User: Which surface of the target does this antibody Fv cover? The target is the phosphocarrier protein HPr from Desulfovibrio.

Target: MEDIEILPEGARLTLRLMMANGLHARPAARISKEAQRYRSSIRIISENGEADAKSILDVLSLAIPHNSLCTLEATGPDAREAVAAVGTIFLQQD

Starting binder: VH: QVQLVQSGAEVKKPGSSVKVSCKASGYTFIGYAIHWVRQAPGQGLEWMGIIFPIYGLAYYNQRFKGRVTITADESTSTAYMELSSLRSEDTAVYYCARNAKHSTIIRYWGQGTLVTVSS VL: DIVMTQTPLSLSVTPGQPASISCRSSQSVVDSFGTNRLHWYLQKPGQSPQLLIYKASNRASGVPDRFSGSGSGTDFTLKISRVEAEDVGVYYCMQSVNDRFTFGQGTKLEIK

Computed backbone of the complex, before any changes:
Amino acid sequence: MEDIEILPEGARLTLRLMMANGLHARPAARISKEAQRYRSSIRIISENGEADAKSILDVLSLAIPHNSLCTLEATGPDAREAVAAVGTIFLQQD
Amino acid sequence: QVQLVQSGAEVKKPGSSVKVSCKASGYTFIGYAIHWVRQAPGQGLEWMGIIFPIYGLAYYNQRFKGRVTITADESTSTAYMELSSLRSEDTAVYYCARNAKHSTIIRYWGQGTLVTVSS
Amino acid sequence: DIVMTQTPLSLSVTPGQPASISCRSSQSVVDSFGTNRLHWYLQKPGQSPQLLIYKASNRASGVPDRFSGSGSGTDFTLKISRVEAEDVGVYYCMQSVNDRFTFGQGTKLEIK
Repeated sequence: MEDIEILPEGARLTLRLMMANGLHARPAARISKEAQRYRSSIRIISENGEADAKSILDVLSLAIPHNSLCTLEATGPDAREAVAAVGTIFLQQD
Repeated sequence: QVQLVQSGAEVKKPGSSVKVSCKASGYTFIGYAIHWVRQAPGQGLEWMGIIFPIYGLAYYNQRFKGRVTITADESTSTAYMELSSLRSEDTAVYYCARNAKHSTIIRYWGQGTLVTVSS
Repeated sequence: DIVMTQTPLSLSVTPGQPASISCRSSQSVVDSFGTNRLHWYLQKPGQSPQLLIYKASNRASGVPDRFSGSGSGTDFTLKISRVEAEDVGVYYCMQSVNDRFTFGQGTKLEIK
């Protein structure tokens, strides 16, 4: 992830959700499981609102469609790594 | 306007199962989640689980593990909650409820279904 | 297991007077980016619950401004500035942090 912005207490990455069916059950589960591996807080920000990336129910409820512009924002000691790992999932096809 | 209309009251014997239906109208059914919450007579509210109908994906309160199955039929815009191995302490009013858009916040409630478990 | 404890369990109020209901959680109900995942519901006699306040302090659509919520972390308060007869019922707090949903035991509000 070459476009990760470093913030005073974290990191940010703006990207497009490439999954054909949007942020459905399988990618939401992968995102929440991956996000839980990091100490940092991680949120997914979209025009529909924002979700805690560690909460599969939050992620599913946000209902982000394919090709949506999303911002990942993390705060904490491993914020850059967290944004990079979660961001990789957003860029994958099913 | 959002409406959730539940099936009628039921009387069941211990050890049997009950399946409560929740027919949704006034919104795009698959775009939202349905929670299930119960209330024993004179008691408070207890969350049972949630389903995301578009995926057929349900999550449960661990207190009901193995006894609750939540399903949805998008063709009829109807969610279902089935509780098995009924006990007398399962006597309660069972509610379905829809989330607020893009959140887990419980917003719109059905009228409730009384399930009485007695021998 | 996050336990939600409400006080008082019962409250009798003269019409026009204020009322205050406390909700305390056994653990923080703040999510990982600082949002209080604490909500308030009213169940009027013979009715289904209805949402009053979400995320500690936001009034749901159609809820009168005499209702207000405050607090953070583990300590939350619902206030009714001037109680009316239609406010009778049972008030529940509910937390929704970490994909778990638990209600307080309820506070019954009656008119004196």

Reply: It covers a helical patch around L57, D58, L60 and S61, nearby loops, and strand residues including R43 and D52. Numbering is sequential along each chain; binder residues carry VH or VL, and unmarked residues are the target's. All structures and binding effects here come from computation, not measurement.

User: Taking the start as the reference, tell me whether VH H to T at position 102, with VL S to T at position 32, leaves binding better or worse.

Reply: Worse, by prediction. VH H102 rests against N48 and L62 and hydrogen-bonds to the L62 backbone; the shorter threonine reaches only N48 and G49. VL T32 still bonds to D52 but loses a backbone bond to S41. Either substitution could be responsible.

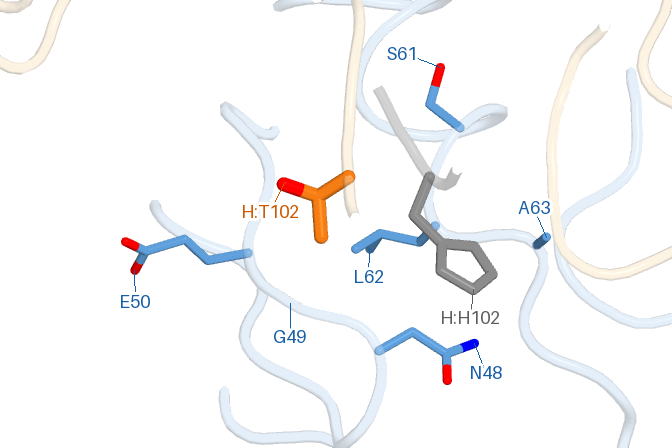
VH H to T at position 102 near N48 and L62, with the old side chain gray, the new one orange and target residues blue. The close-ups each come from a single predicted structure, whose polar contacts are dashed; the text counts only contacts that most of the models share.

User: Does VH T to R at position 104 improve binding, or is it a liability?

Reply: It's a predicted liability. Arginine keeps threonine's contact with L57 and adds a salt bridge to D58, but VL F101 loses L57. The long side chain may disturb packing to reach a charge that VL R37 already pairs with.

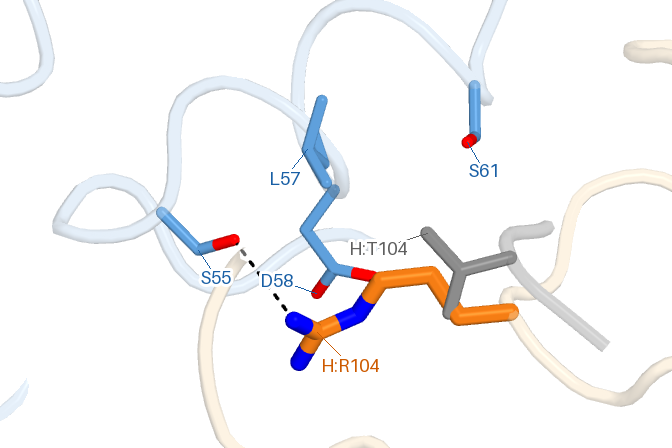
VH T to R at position 104, beside L57 and D58.

User: Should I expect VL F to I at position 33 to boost binding?

Reply: Yes, a large boost is predicted, and this design becomes the reference. Phenylalanine lies against R43, A51 and D52. Isoleucine gives up A51 but makes a backbone hydrogen bond to R43, while VL S32 trades packing against S41 for a backbone bond to D52. The smaller side chain probably lets the loop settle against the target's strands.

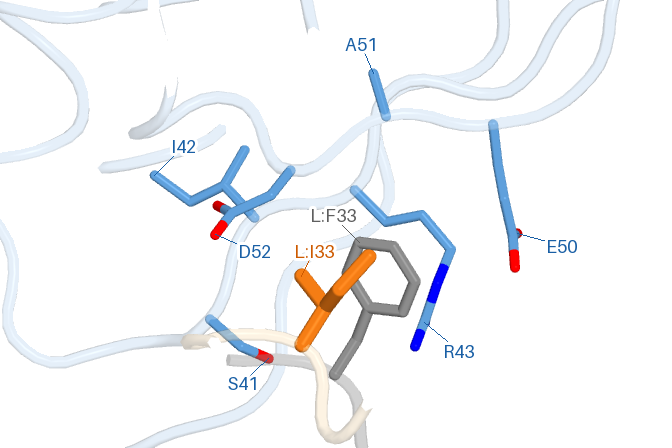
VL F to I at position 33, beside R43, A51 and D52.

User: If VH S to T at position 103 were made, would binding suffer?

Reply: No, it is expected to hold steady, so the reference stays. Both residues bond to S61 through their backbone, which plausibly makes the extra methyl group unimportant.

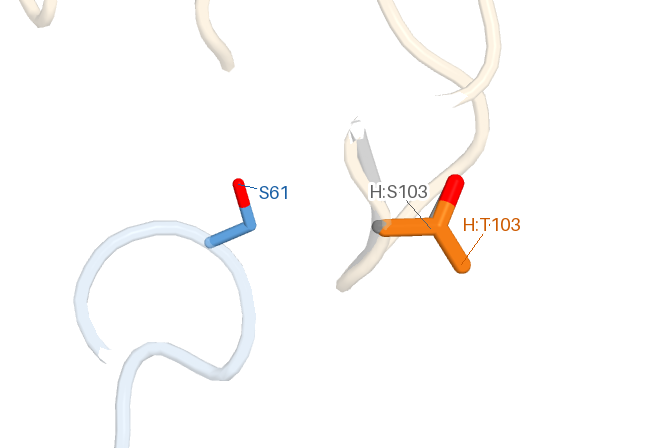
VH S to T at position 103, beside S61.

User: Identify the impact on binding strength of three VL substitutions: S to N at position 32, I to F at position 33 and D to M at position 99.

Reply: Computed binding strength decreases sharply. VL D99 hydrogen-bonds to S55 and the backbone of I56 and L57, at the start of a helix; methionine offers only nonpolar contact. Both VL N32 and VL F33 lack their predecessors' backbone bonds to the strands. These losses cannot be weighed separately.

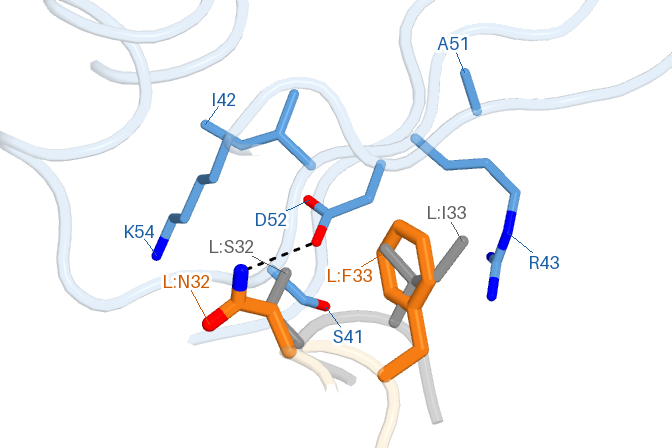
VL I to F at position 33 and S to N at position 32, near R43, D52 and K54.

User: Tell me what VH I to Y at position 50, with VH H to I at position 102, does to affinity.

Reply: It greatly lowers predicted affinity. No reliable bound arrangement emerges, so the new contacts are unknown. Tyrosine might crowd L57, which VH I50 touches, and isoleucine cannot reproduce the side-chain hydrogen bonds from VH H102 to N48 and L62.

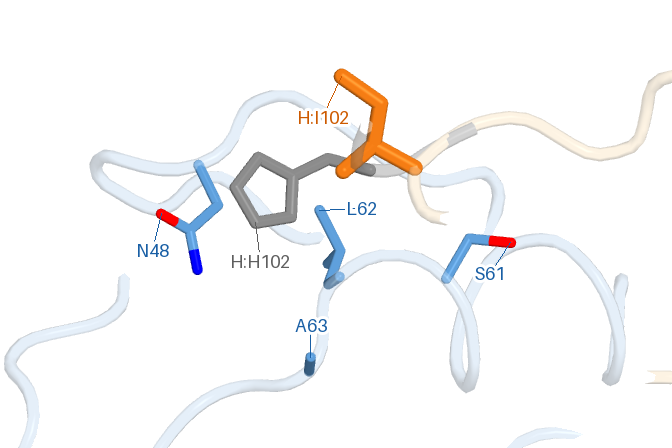
VH H to I at position 102, with N48 and L62.

User: Is binding better or worse than the reference with VL R to Y at position 37?

Reply: Worse, as modelled. The salt bridge to D58 becomes a hydrogen bond from a neutral side chain, suggesting that this carboxylate prefers a positive partner here.

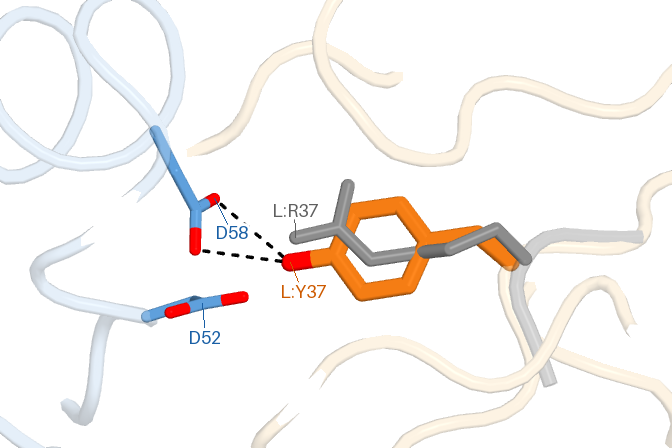
VL R to Y at position 37, near D52 and D58.

User: Does VL S to R at position 32, with VL I to M at position 33, help binding or hinder it?

Reply: It hinders predicted binding. Arginine replaces serine's hydrogen bonds to D52 with a salt bridge, but brings its charge close to the positive K54. Methionine retains the backbone bond to R43 and adds contact with A51. Elsewhere, VL D99 loses its bond to L57. Repulsion and lost bonds may outweigh the new charge pair.

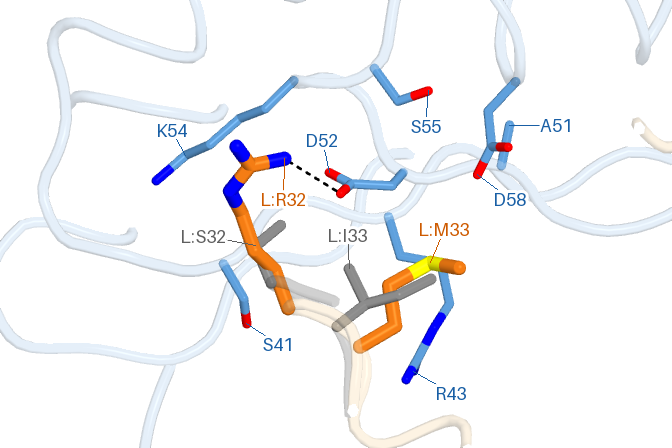
VL I to M at position 33 and S to R at position 32, near R43, D52 and K54.

User: Should I expect a boost from VH F to I at position 52?

Reply: No, expect a steep decline. The ring spans L57, L60 and S61, whereas isoleucine reaches only L60, and VH H102 stops packing against L62. This stretch of helix seems to need a broad nonpolar face.

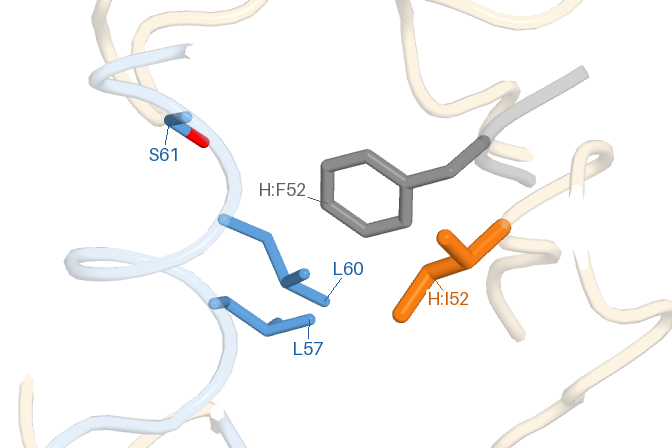
VH F to I at position 52, beside L57, L60 and S61.

User: Would binding suffer with VH F to N at position 52, VH H to A at position 102 and VL D to F at position 99?

Reply: Yes, modelled binding suffers badly. VH N52 exchanges the ring's packing for a bond to the L60 backbone, VH A102 has no lasting contact, and VL F99 merely grazes Q36, I56 and L57, without aspartate's hydrogen bonds. The binder shifts, and new contacts such as VH W47 against L57 apparently fail to compensate.

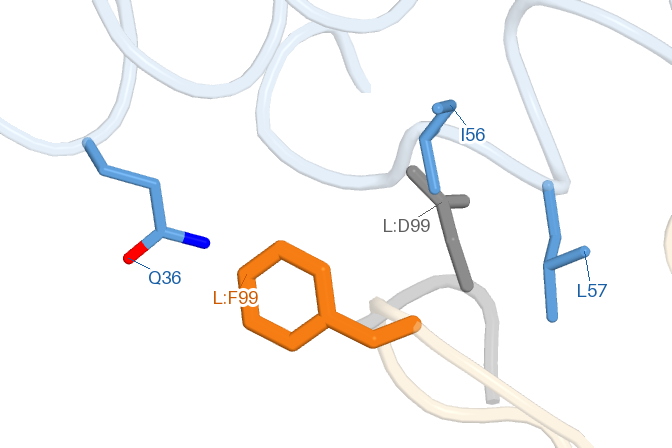
VL D to F at position 99 near Q36, I56 and L57, with the old binder overlaid on the new pose.

User: Identify the impact of VH H to G at position 102, VH T to I at position 104 and VL I to F at position 33.

Reply: Predicted binding strength falls a long way. Glycine only brushes N48 and L62, where histidine makes hydrogen bonds, while VH I104 keeps the L57 contact. VL F33 lacks the backbone bond to R43, and those from VL S32 and VH S103 also disappear. The damage may come from both loops.

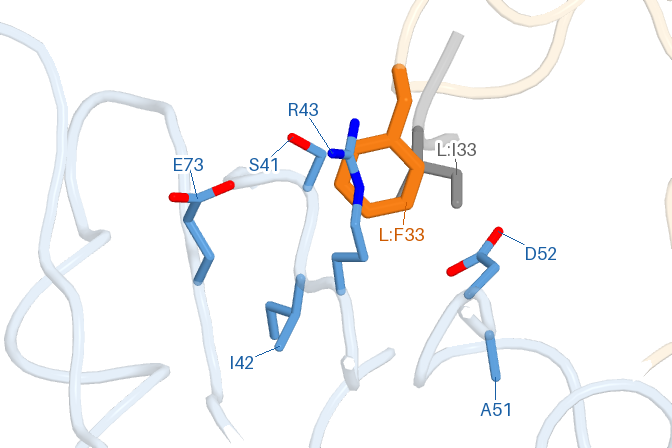
VL I to F at position 33, near S41, I42, R43 and D52.

User: What happens to affinity with VH H to S at position 102, VL R to Y at position 37 and VL D to L at position 99?

Reply: Computed affinity drops steeply. There is no dependable pose to explain it, but the replaced side chains supply the hydrogen bonds around L62 and S55 and the salt bridge to D58, so lost polar anchoring is plausible.

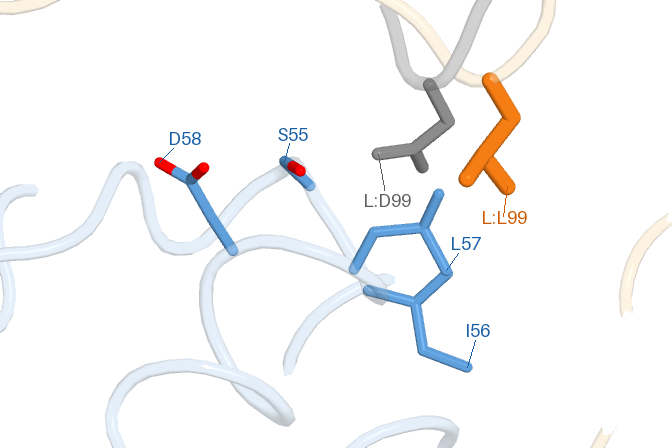
VL D to L at position 99 near S55, I56 and L57, with the variant overlaid on the reference pose.

User: Tell me whether VH L to T at position 57, with VH S to T at position 103, leaves binding better or worse.

Reply: Better, by prediction, and both substitutions enter the reference. VH T57 touches A25 as leucine does, VH T103 keeps the bond to S61, and VH H102 gains one to the S61 backbone. Since VH T103 alone is neutral, VH T57 or the combination probably matters, though the contacts leave the reason unclear.

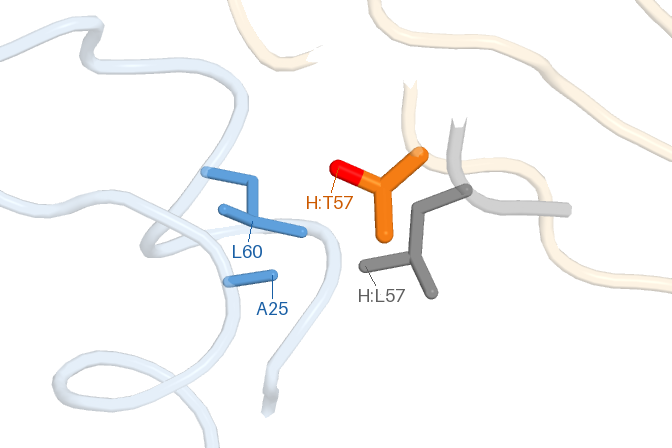
VH L to T at position 57, near A25 and L60.

User: Do VH T to V at position 57, VH N to A at position 99 and VL D to N at position 31 improve binding, or are they a liability?

Reply: They improve predicted binding, making this design the reference. VL D31 sits near the similarly negative D52 and D58; neutral asparagine just skims them, probably easing repulsion. VH V57 still meets A25, and neither VH N99 nor VH A99 contacts the target steadily. A backbone bond to S61 passes from VH T103 to VH H102. No substitution can take sole credit.

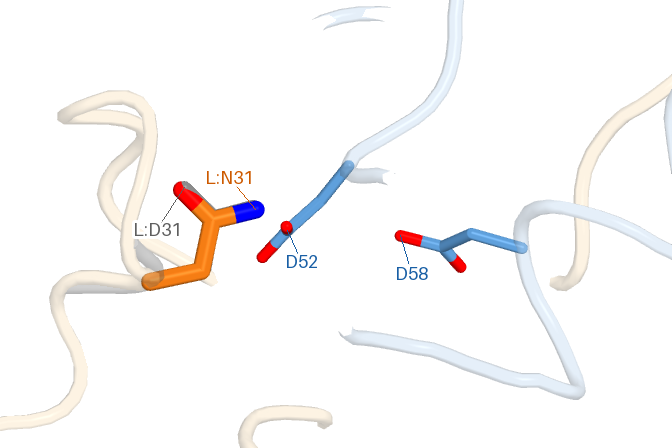
VL D to N at position 31, near D52 and D58.

User: Should I expect VH I to S at position 50 to boost binding?

Reply: No, expect a decline. Isoleucine rests against L57, while the small, polar serine makes no stable contact, probably leaving that leucine less buried.

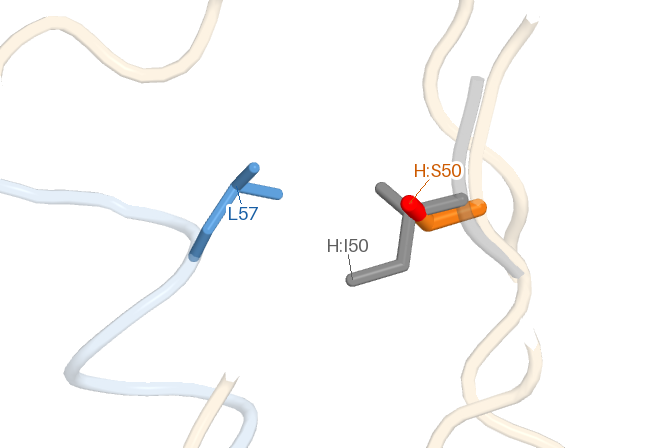
VH I to S at position 50, beside L57.

User: Which design is best overall, and what does this target want from a binder?

Reply: The best carries VH V57, VH A99, VH T103, VL N31 and VL I33. It is predicted to bind far better than the start, with a confidently modelled interface.

Its sequence: VH: QVQLVQSGAEVKKPGSSVKVSCKASGYTFIGYAIHWVRQAPGQGLEWMGIIFPIYGVAYYNQRFKGRVTITADESTSTAYMELSSLRSEDTAVYYCARAAKHTTIIRYWGQGTLVTVSS VL: DIVMTQTPLSLSVTPGQPASISCRSSQSVVNSIGTNRLHWYLQKPGQSPQLLIYKASNRASGVPDRFSGSGSGTDFTLKISRVEAEDVGVYYCMQSVNDRFTFGQGTKLEIK

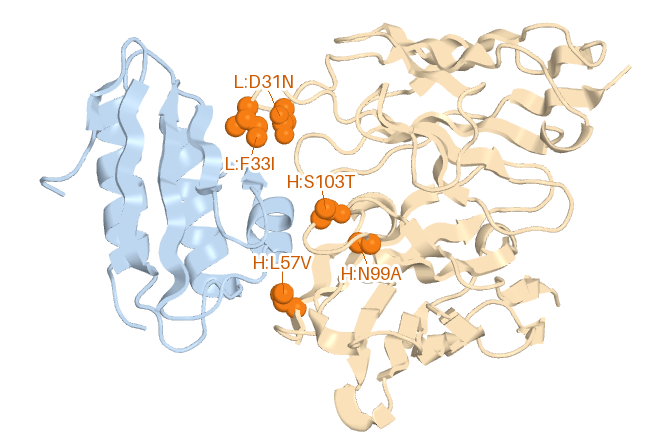
The final complex, with the target pale blue, the binder pale orange and side chains that differ from the start as orange spheres.

The predictions favor nonpolar cover over L57 and L60, especially aromatic VH F52 and aliphatic VH I50. VH Y55, VH Y59 and VL F101 also line this patch, though none is varied. Around it, they favor matched polar partners: VL R37 for D58, VL S32 for D52, VL D99 for S55 and the helix backbone, and VH H102 for the S61 and L62 backbone. Support for the last three comes only from combined substitutions.

At the edges, they favor compact VL I33 against R43 and, more tentatively, a small branched residue at VH position 57 and a neutral one at VL position 31. They disfavor phenylalanine at VL position 33, smaller side chains at VH positions 50 and 52, and added arginines whose salt bridges come at the expense of existing contacts.